# Mutations in a minibinder against antitoxin PezA

The target was the bacterial antitoxin PezA.

Target sequence: MLSKELFGQRIRELRLARKETQPVLAELLGVGKSQISEMENGNHTTSAERIVLLCEHYKVSADYLLGLTDDPRPRRIKEG

Starting binder: SEEEEREALRAYLREMIARLRERIPGEEAEENVAFLEEVAEERLEDRAGESAETVVRAFLRDIYIVFPEEFPSEEALRAFFA

Here is the predicted structure of the unmutated complex.
Amino acid sequence: MLSKELFGQRIRELRLARKETQPVLAELLGVGKSQISEMENGNHTTSAERIVLLCEHYKVSADYLLGLTDDPRPRRIKEG
Amino acid sequence: SEEEEREALRAYLREMIARLRERIPGEEAEENVAFLEEVAEERLEDRAGESAETVVRAFLRDIYIVFPEEFPSEEALRAFFA
């Protein structure tokens, strides 16, 4: 049930909100800039390892990245 | 040609940025505008044959994310550039 489009959309939103360029994110994930572009455009997701790196970097839950919640700015508390 | 179309699109995106710079003064806004110049280049590089209209719409969304408090809605932002 993972939406590649929603995943990419949320990653781009987080990156732009922090004023980061695609090369910065590419270096964080150990991939090329074109892979960031494809991810953000909804063509591919990424590995579980890289999802953890994204969660740690952007301080969001994997639930948000995977489309299990719609709150773009959670309090990091799982109380509903 | 594709290069001429790309240059025309670049000029259009930079015009959009110039209108933002004029509307939203201040040092913090200038930093956001400078970042949008880099974002515009990302869109031009990632175009992949998309129409200019499609690229502009995507860039409007990028602007909304970078300036989340300046416009009350995406509709208001689109109207500003209409």
């Amino acid at each position: 049930m993972l939406s590649k489009e929603l995943f990419g959309q949320r990653i781009r939103e987080l990156r732009l909100a922090r004023k980061e360029t695609q090369p910065v994110l590419a270096e964080l994930l150990g991939v090329g800039k074109s892979q960031i572009s494809e991810m953000e455009n909804g063509n591919h997701t990424t590995s579980a390892e890289r999802i953890v790196l994204l969660c740690e970097h952007y301080k969001v839950s994997a639930d948000y990245l995977l489309g299990l919640t719609d709150d773009p700015r959670p309090r990091r508390i799982k109380e509903g | 040609s594709e290069e001429e179309e790309r240059e025309a699109l670049r000029a259009y995106l930079r015009e959009m940025i110039a209108r933002l710079r004029e509307r939203i003064p201040g040092e913090e806004a200038e930093e956001n505008v400078a970042f949008l110049e880099e974002v515009a280049e990302e869109r031009l590089e990632d175009r992949a044959g998309e129409s200019a209209e499609t690229v502009v719409r995507a860039f409007l969304r990028d602007i909304y994310i970078v300036f989340p408090e300046e416009f009350p809605s995406e509709e208001a932002l689109r109207a500003f550039f209409a």

All structures and binding changes below were predicted by computer, not measured.

## E30R, R47A and A52P

The first design changed the binder's E to R at position 30 (helix 2), R to A at 47 (a loop) and A to P at 52 (helix 3). None had steadily touched the target. On its own, this set appeared to favor predicted binding, and it was carried forward. The new residues also lacked steady contacts, suggesting an indirect effect. Binder D46 gained a hydrogen bond to target N41 and lost its salt bridge to K33.

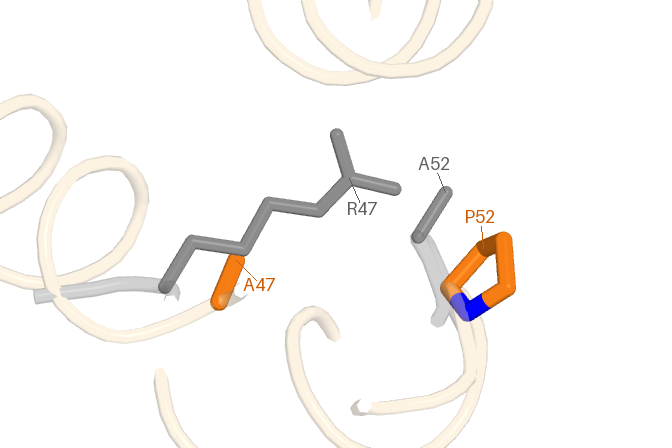
R47A and A52P, with old side chains gray and new ones orange; target residues, blue in other close-ups, are too distant to appear. In every panel, a dashed line is a polar contact in that particular model; only those that persist from model to model count as bonds in the text.

## N32D, V39I and E45Q

Helix 2 received N to D at position 32, V to I at 39 and E to Q at 45. N32 had grazed target K19, V39 had rested on L16, and E45 had paired with K33. The combination was unfavorable for predicted binding and was dropped. D32 formed a salt bridge to K19, I39 still met L16, and Q45 only hydrogen-bonded to K33. Losing charge at 45 may have outweighed the new pairing.

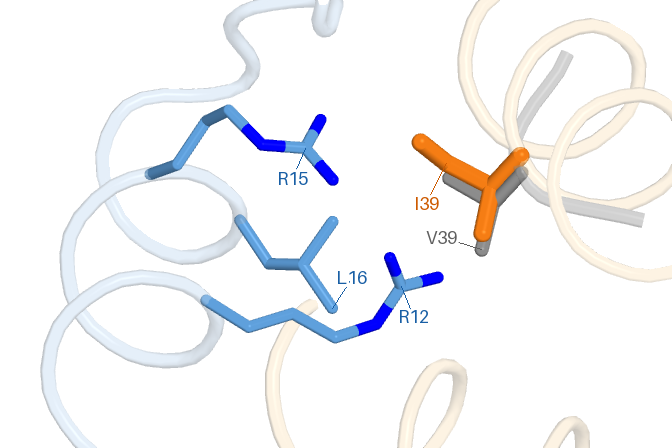
V39I beside target R12, R15 and L16.

## F35Y, D62E and V66K

This design changed F to Y at position 35, D to E at 62 and V to K at 66. F35 had lain against target L16, K19, E20 and T21, D62 had paired with R12 and touched L16, and V66 had met K19. In the model, the mutations made the binder far less sticky, and they were discarded. No reliable complex emerged. Repulsion between binder K66 and target K19 was one possible cause.

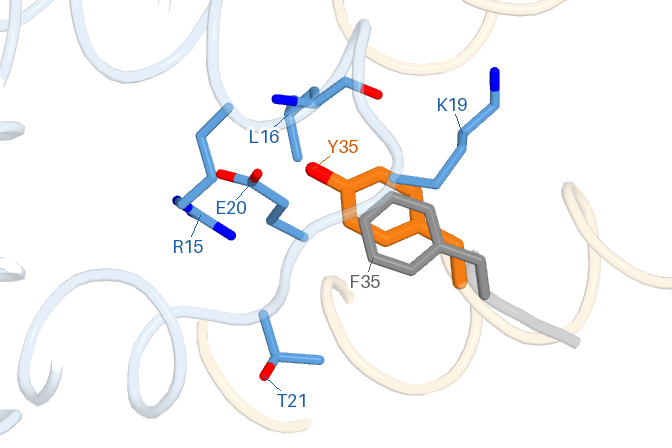
F35Y overlaid on the earlier pose, with target R15, L16, K19, E20 and T21.

## E42S, D62E and V66Y

Here E became S at position 42, D became E at 62 and V became Y at 66. E42 had formed salt bridges to target R12 and R15 and hydrogen-bonded to the Q22 backbone; D62 had paired with R12, and V66 had touched K19. Placed in the best design so far, these mutations seemed highly unfavorable to predicted binding. The binder's placement was uncertain. Serine, short and neutral, probably could not hold the arginines.

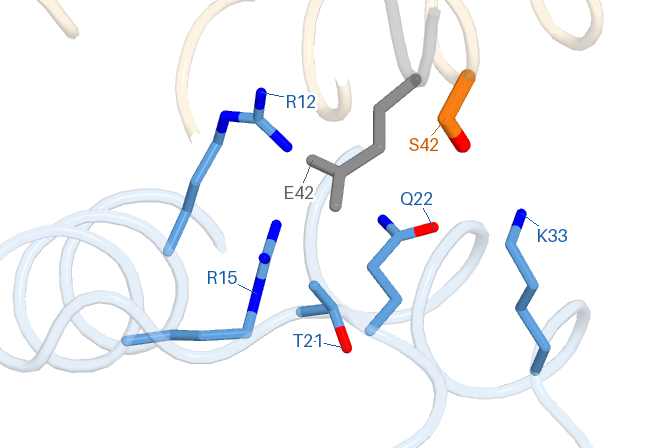
E42S overlaid on the earlier pose, with target R12, R15, T21, Q22 and K33.

## R61Q, D62K and I65N

Helix 3 received R to Q at position 61, D to K at 62 and I to N at 65. R61 had brushed target Q9 and E13, D62 had paired with R12, and I65 had covered E13, L16 and A17. Taken together, the mutations appeared to disfavor predicted binding strongly. The binder docked differently: K62 engaged Q9 and E13, N65 hydrogen-bonded to E13, and Q61 made no stable contact. Reversing the charge facing R12 and removing a hydrophobic group plausibly undermined the original arrangement.

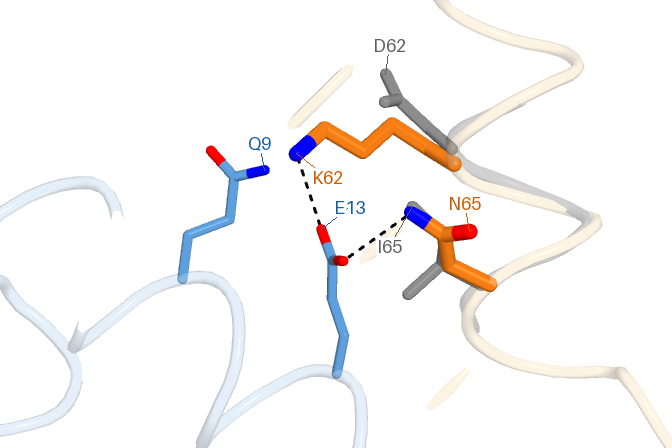
I65N and D62K with target Q9 and E13, the old binder overlaid on the new pose.

## R19K, R43E and I65T

The mutations were R to K at position 19, R to E at 43 and I to T at 65. Binder R19, in helix 1, had no lasting target contact, R43 had sat against the like-charged target R12, and I65 had covered E13, L16 and A17. The set was unfavorable for predicted binding. E43 paired with R12 and binder N32 hydrogen-bonded to target K19, but T65 lost A17 and D46 lost N41. The smaller, more polar threonine may have cost more than the salt bridge supplied.

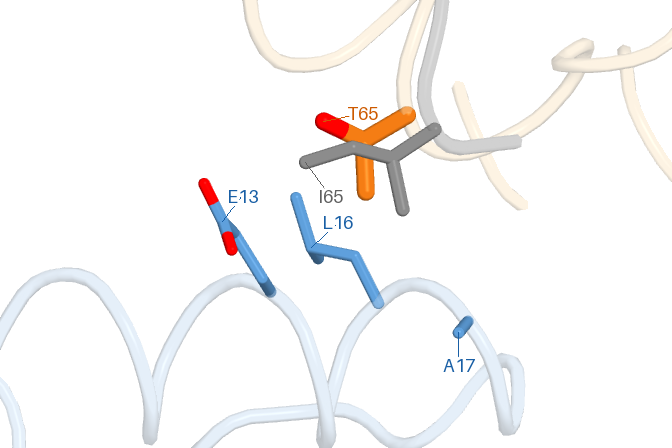
I65T against target E13, L16 and A17.

## E38M, D46E and D62N

This design changed E to M at position 38, D to E at 46 and D to N at 62. E38 had touched target T21, D46 had hydrogen-bonded to S37 and N41, and D62 had paired with R12. The changes rendered the modelled binder much less sticky. No dependable pose remained, perhaps because asparagine lacked the charge that complemented R12.

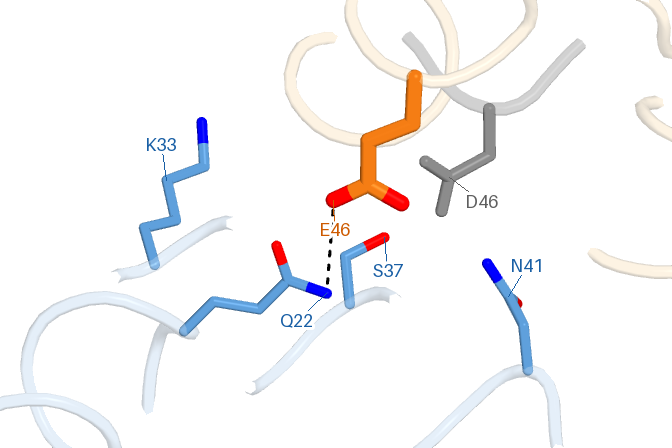
D46E near target Q22, K33, S37 and N41.

## F35A, E42S and D46K

Helix 2 received F to A at position 35, E to S at 42 and D to K at 46. The original residues had contacted the target's L16–T21 patch, R12 and R15, and S37 and N41, respectively. In the best design so far, the combination seemed very unfavorable to predicted binding. The complex was poorly defined. Losing the aromatic ring and both acids probably left this helix little grip.

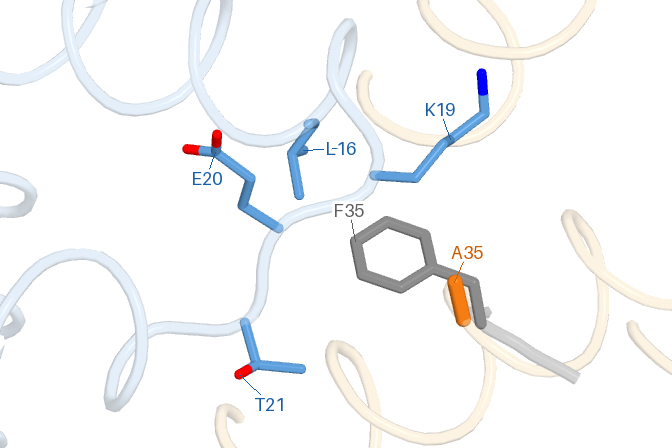
F35A overlaid on the earlier pose, with target L16, K19, E20 and T21.

## F35L, E42L and I65M

Here F became L at position 35, E became L at 42 and I became M at 65. F35 and I65 had both lain against target L16, while E42 had bridged R12 and R15. As a group, the mutations appeared to disfavor predicted binding heavily. No credible pose was found. Leucine at 42 would have offered the arginines neither charge nor side-chain hydrogen bonds.

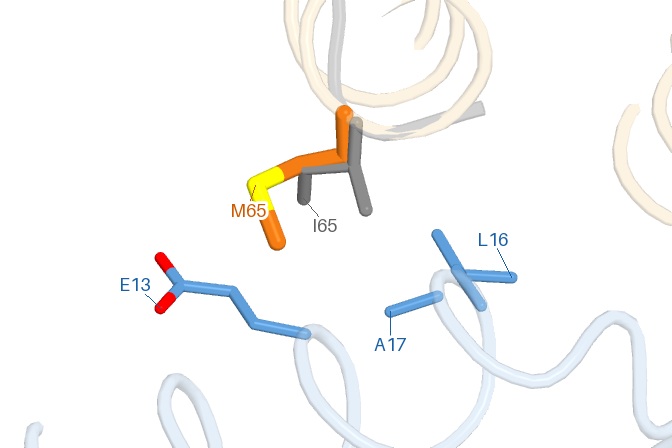
I65M overlaid on the earlier pose, with target E13, L16 and A17.

## E42I, D62N and I65K

The mutations were E to I at position 42, D to N at 62 and I to K at 65. Both acids had paired with target R12, and I65 had covered E13, L16 and A17. The set was strongly unfavorable for predicted binding. Docking was unresolved, plausibly because R12 lost its partners while a charge landed on a hydrophobic patch.

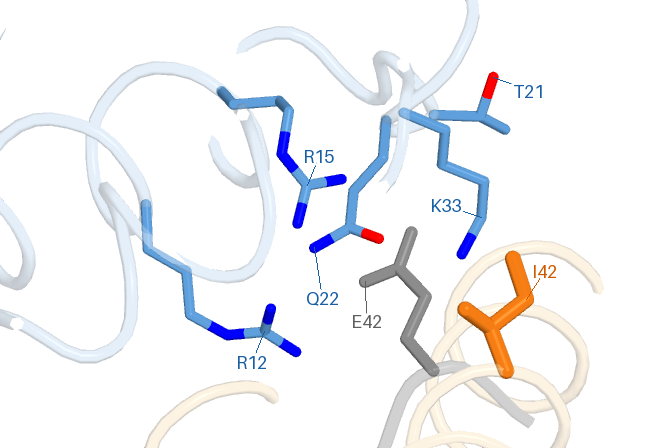
E42I overlaid on the earlier pose, with target R12, R15, T21, Q22 and K33.

## F35L, E45S and R61E

This design changed F to L at position 35, E to S at 45 and R to E at 61. F35 had spanned target L16, K19, E20 and T21, E45 had paired with K33, and R61 had skimmed Q9 and E13. The mutations left the binder less sticky in the model. L35 kept only K19, while S45 and E61 lacked stable contacts. Binder N32 gained a hydrogen bond to K19, but V39 and V66 lost their packing. Leucine probably could not cover the ring's footprint.

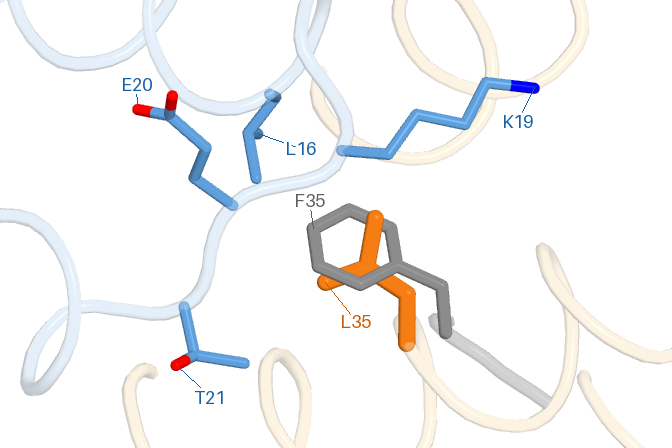
F35L with target L16, K19, E20 and T21.

## E42Q, E45A and I65L

Here E became Q at position 42, E became A at 45 and I became L at 65. E42 had paired with target R12 and R15, E45 with K33, and I65 had covered E13, L16 and A17. Added to the best design so far, these mutations seemed highly unfavorable to predicted binding. Q42 merely touched Q22, A45 disengaged, and L65 lost A17. Binder V39 left L16, although N32 settled against K19. Because glutamine resembles glutamate in size, the result suggested that charge mattered at 42.

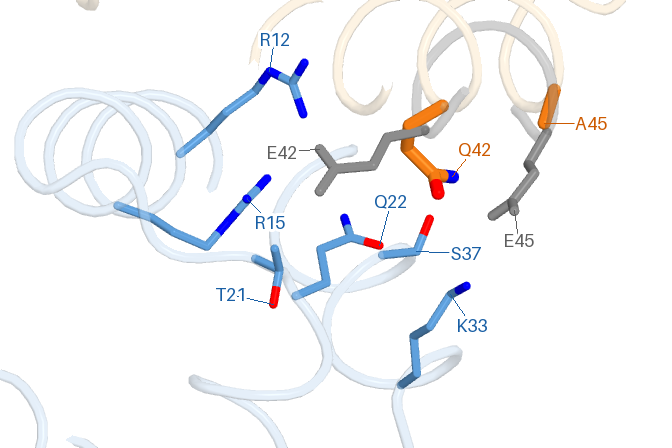
E42Q and E45A with target R12, R15, T21, Q22, K33 and S37.

## F35Y, E42P and I65L

The mutations were F to Y at position 35, E to P at 42 and I to L at 65. F35 and I65 had flanked target L16, and E42 had held R12 and R15. Together they appeared to disfavor predicted binding sharply. The model could not place the binder reliably. Proline removed the acid and may also have distorted helix 2.

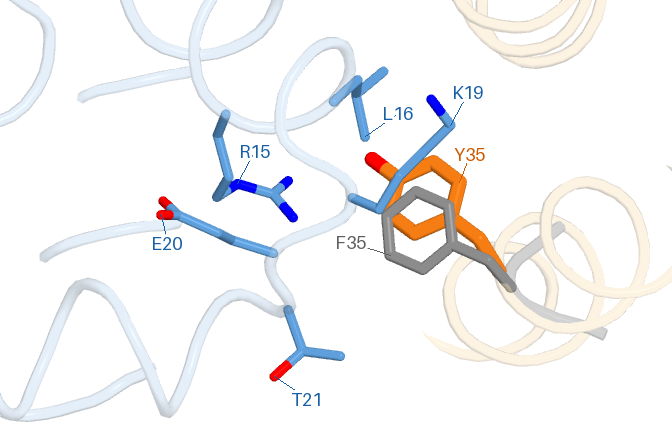
F35Y overlaid on the earlier pose, with target R15, L16, K19, E20 and T21.

## N32E, E42I and D62E

This design changed N to E at position 32, E to I at 42 and D to E at 62. N32 had grazed target K19, and both acids had paired with R12. The combination was very unfavorable for predicted binding. No trustworthy pose resulted; keeping a negative charge at 62 apparently did not offset losing the one at 42.

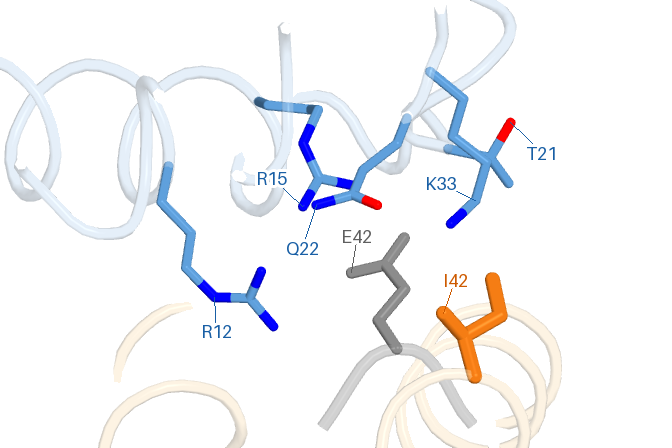
E42I overlaid on the earlier pose, with target R12, R15, T21, Q22 and K33.

## L13F, A48G and E50K

Here L became F at position 13 in helix 1, while A became G at 48 and E became K at 50, both in a loop. None had steadily touched the target. The mutations made the modelled binder stickier and were carried forward. K50 brushed target N41, and the others remained off the interface. These contacts did not explain the gain.

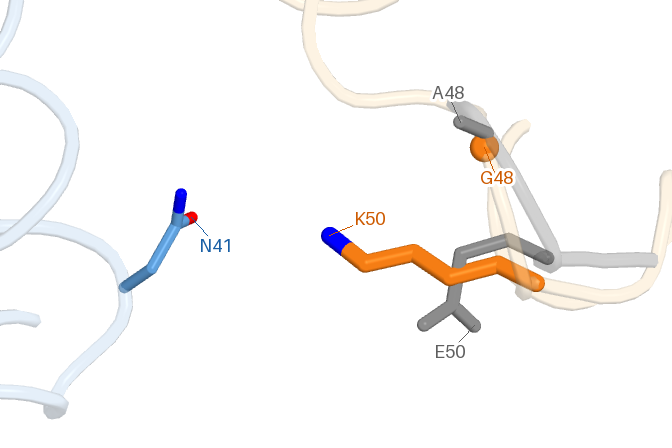
E50K and A48G near target N41.

## E42P, R43E and D62V

The mutations were E to P at position 42, R to E at 43 and D to V at 62. E42 had paired with target R12 and R15 despite the nearby acid E40, R43 had abutted R12, and D62 had engaged R12 and L16. In the best design so far, the set seemed strongly unfavorable to predicted binding. E43 paired with R12 and binder N32 hydrogen-bonded to K19, but P42 disengaged and V62 kept only L16. Binder V39, E45 and V66 also lost their contacts. An acid at 43 apparently could not replace those at 42 and 62.

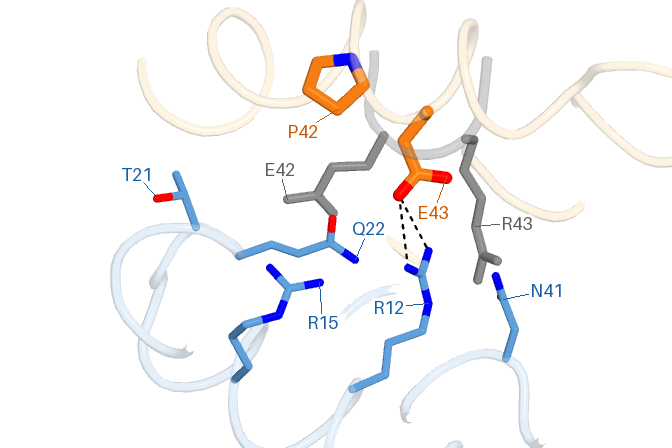
E42P and R43E with target R12, R15, T21, Q22 and N41.

## The best design and what PezA favored

The best design, confidently modelled and predicted to bind better than the start, carried L13F, E30R, R47A, A48G, E50K and A52P.

Final binder: SEEEEREALRAYFREMIARLRERIPGEEARENVAFLEEVAEERLEDAGGKSPETVVRAFLRDIYIVFPEEFPSEEALRAFFA

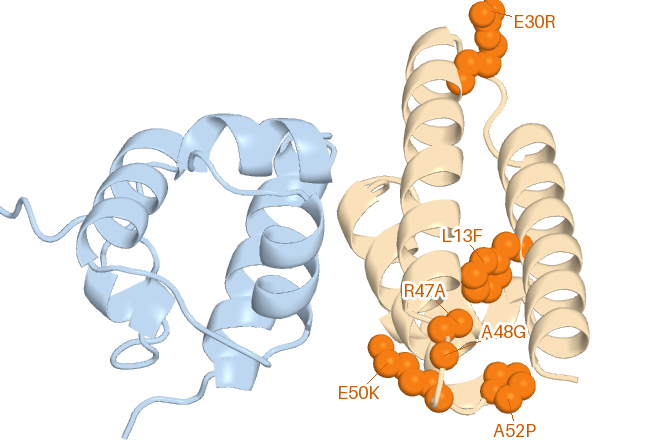
The final complex, with the target pale blue, the binder pale orange and mutated side chains as orange spheres.

Both predicted gains came from outside the main interface. Mutations were always grouped, so individual contributions remained inferences.

The predictions favored acids facing the target's basic residues: binder E42 against R12 and R15, D62 against R12, and E45 against K33. Every design altering 42 or 62 fared far worse, even with glutamine at 42 or glutamate at 62. Binder D46 added a hydrogen bond to S37.

They also favored hydrophobic cover around target L16: a phenylalanine ring at binder position 35, isoleucine at 65 reaching A17, and valines at 39 and 66, the latter against K19. They argued against neutralizing or reversing the acids, placing proline at 42, and making the hydrophobic contacts smaller or more polar. New salt bridges from positions 32 or 43 did not compensate for the changes that accompanied them.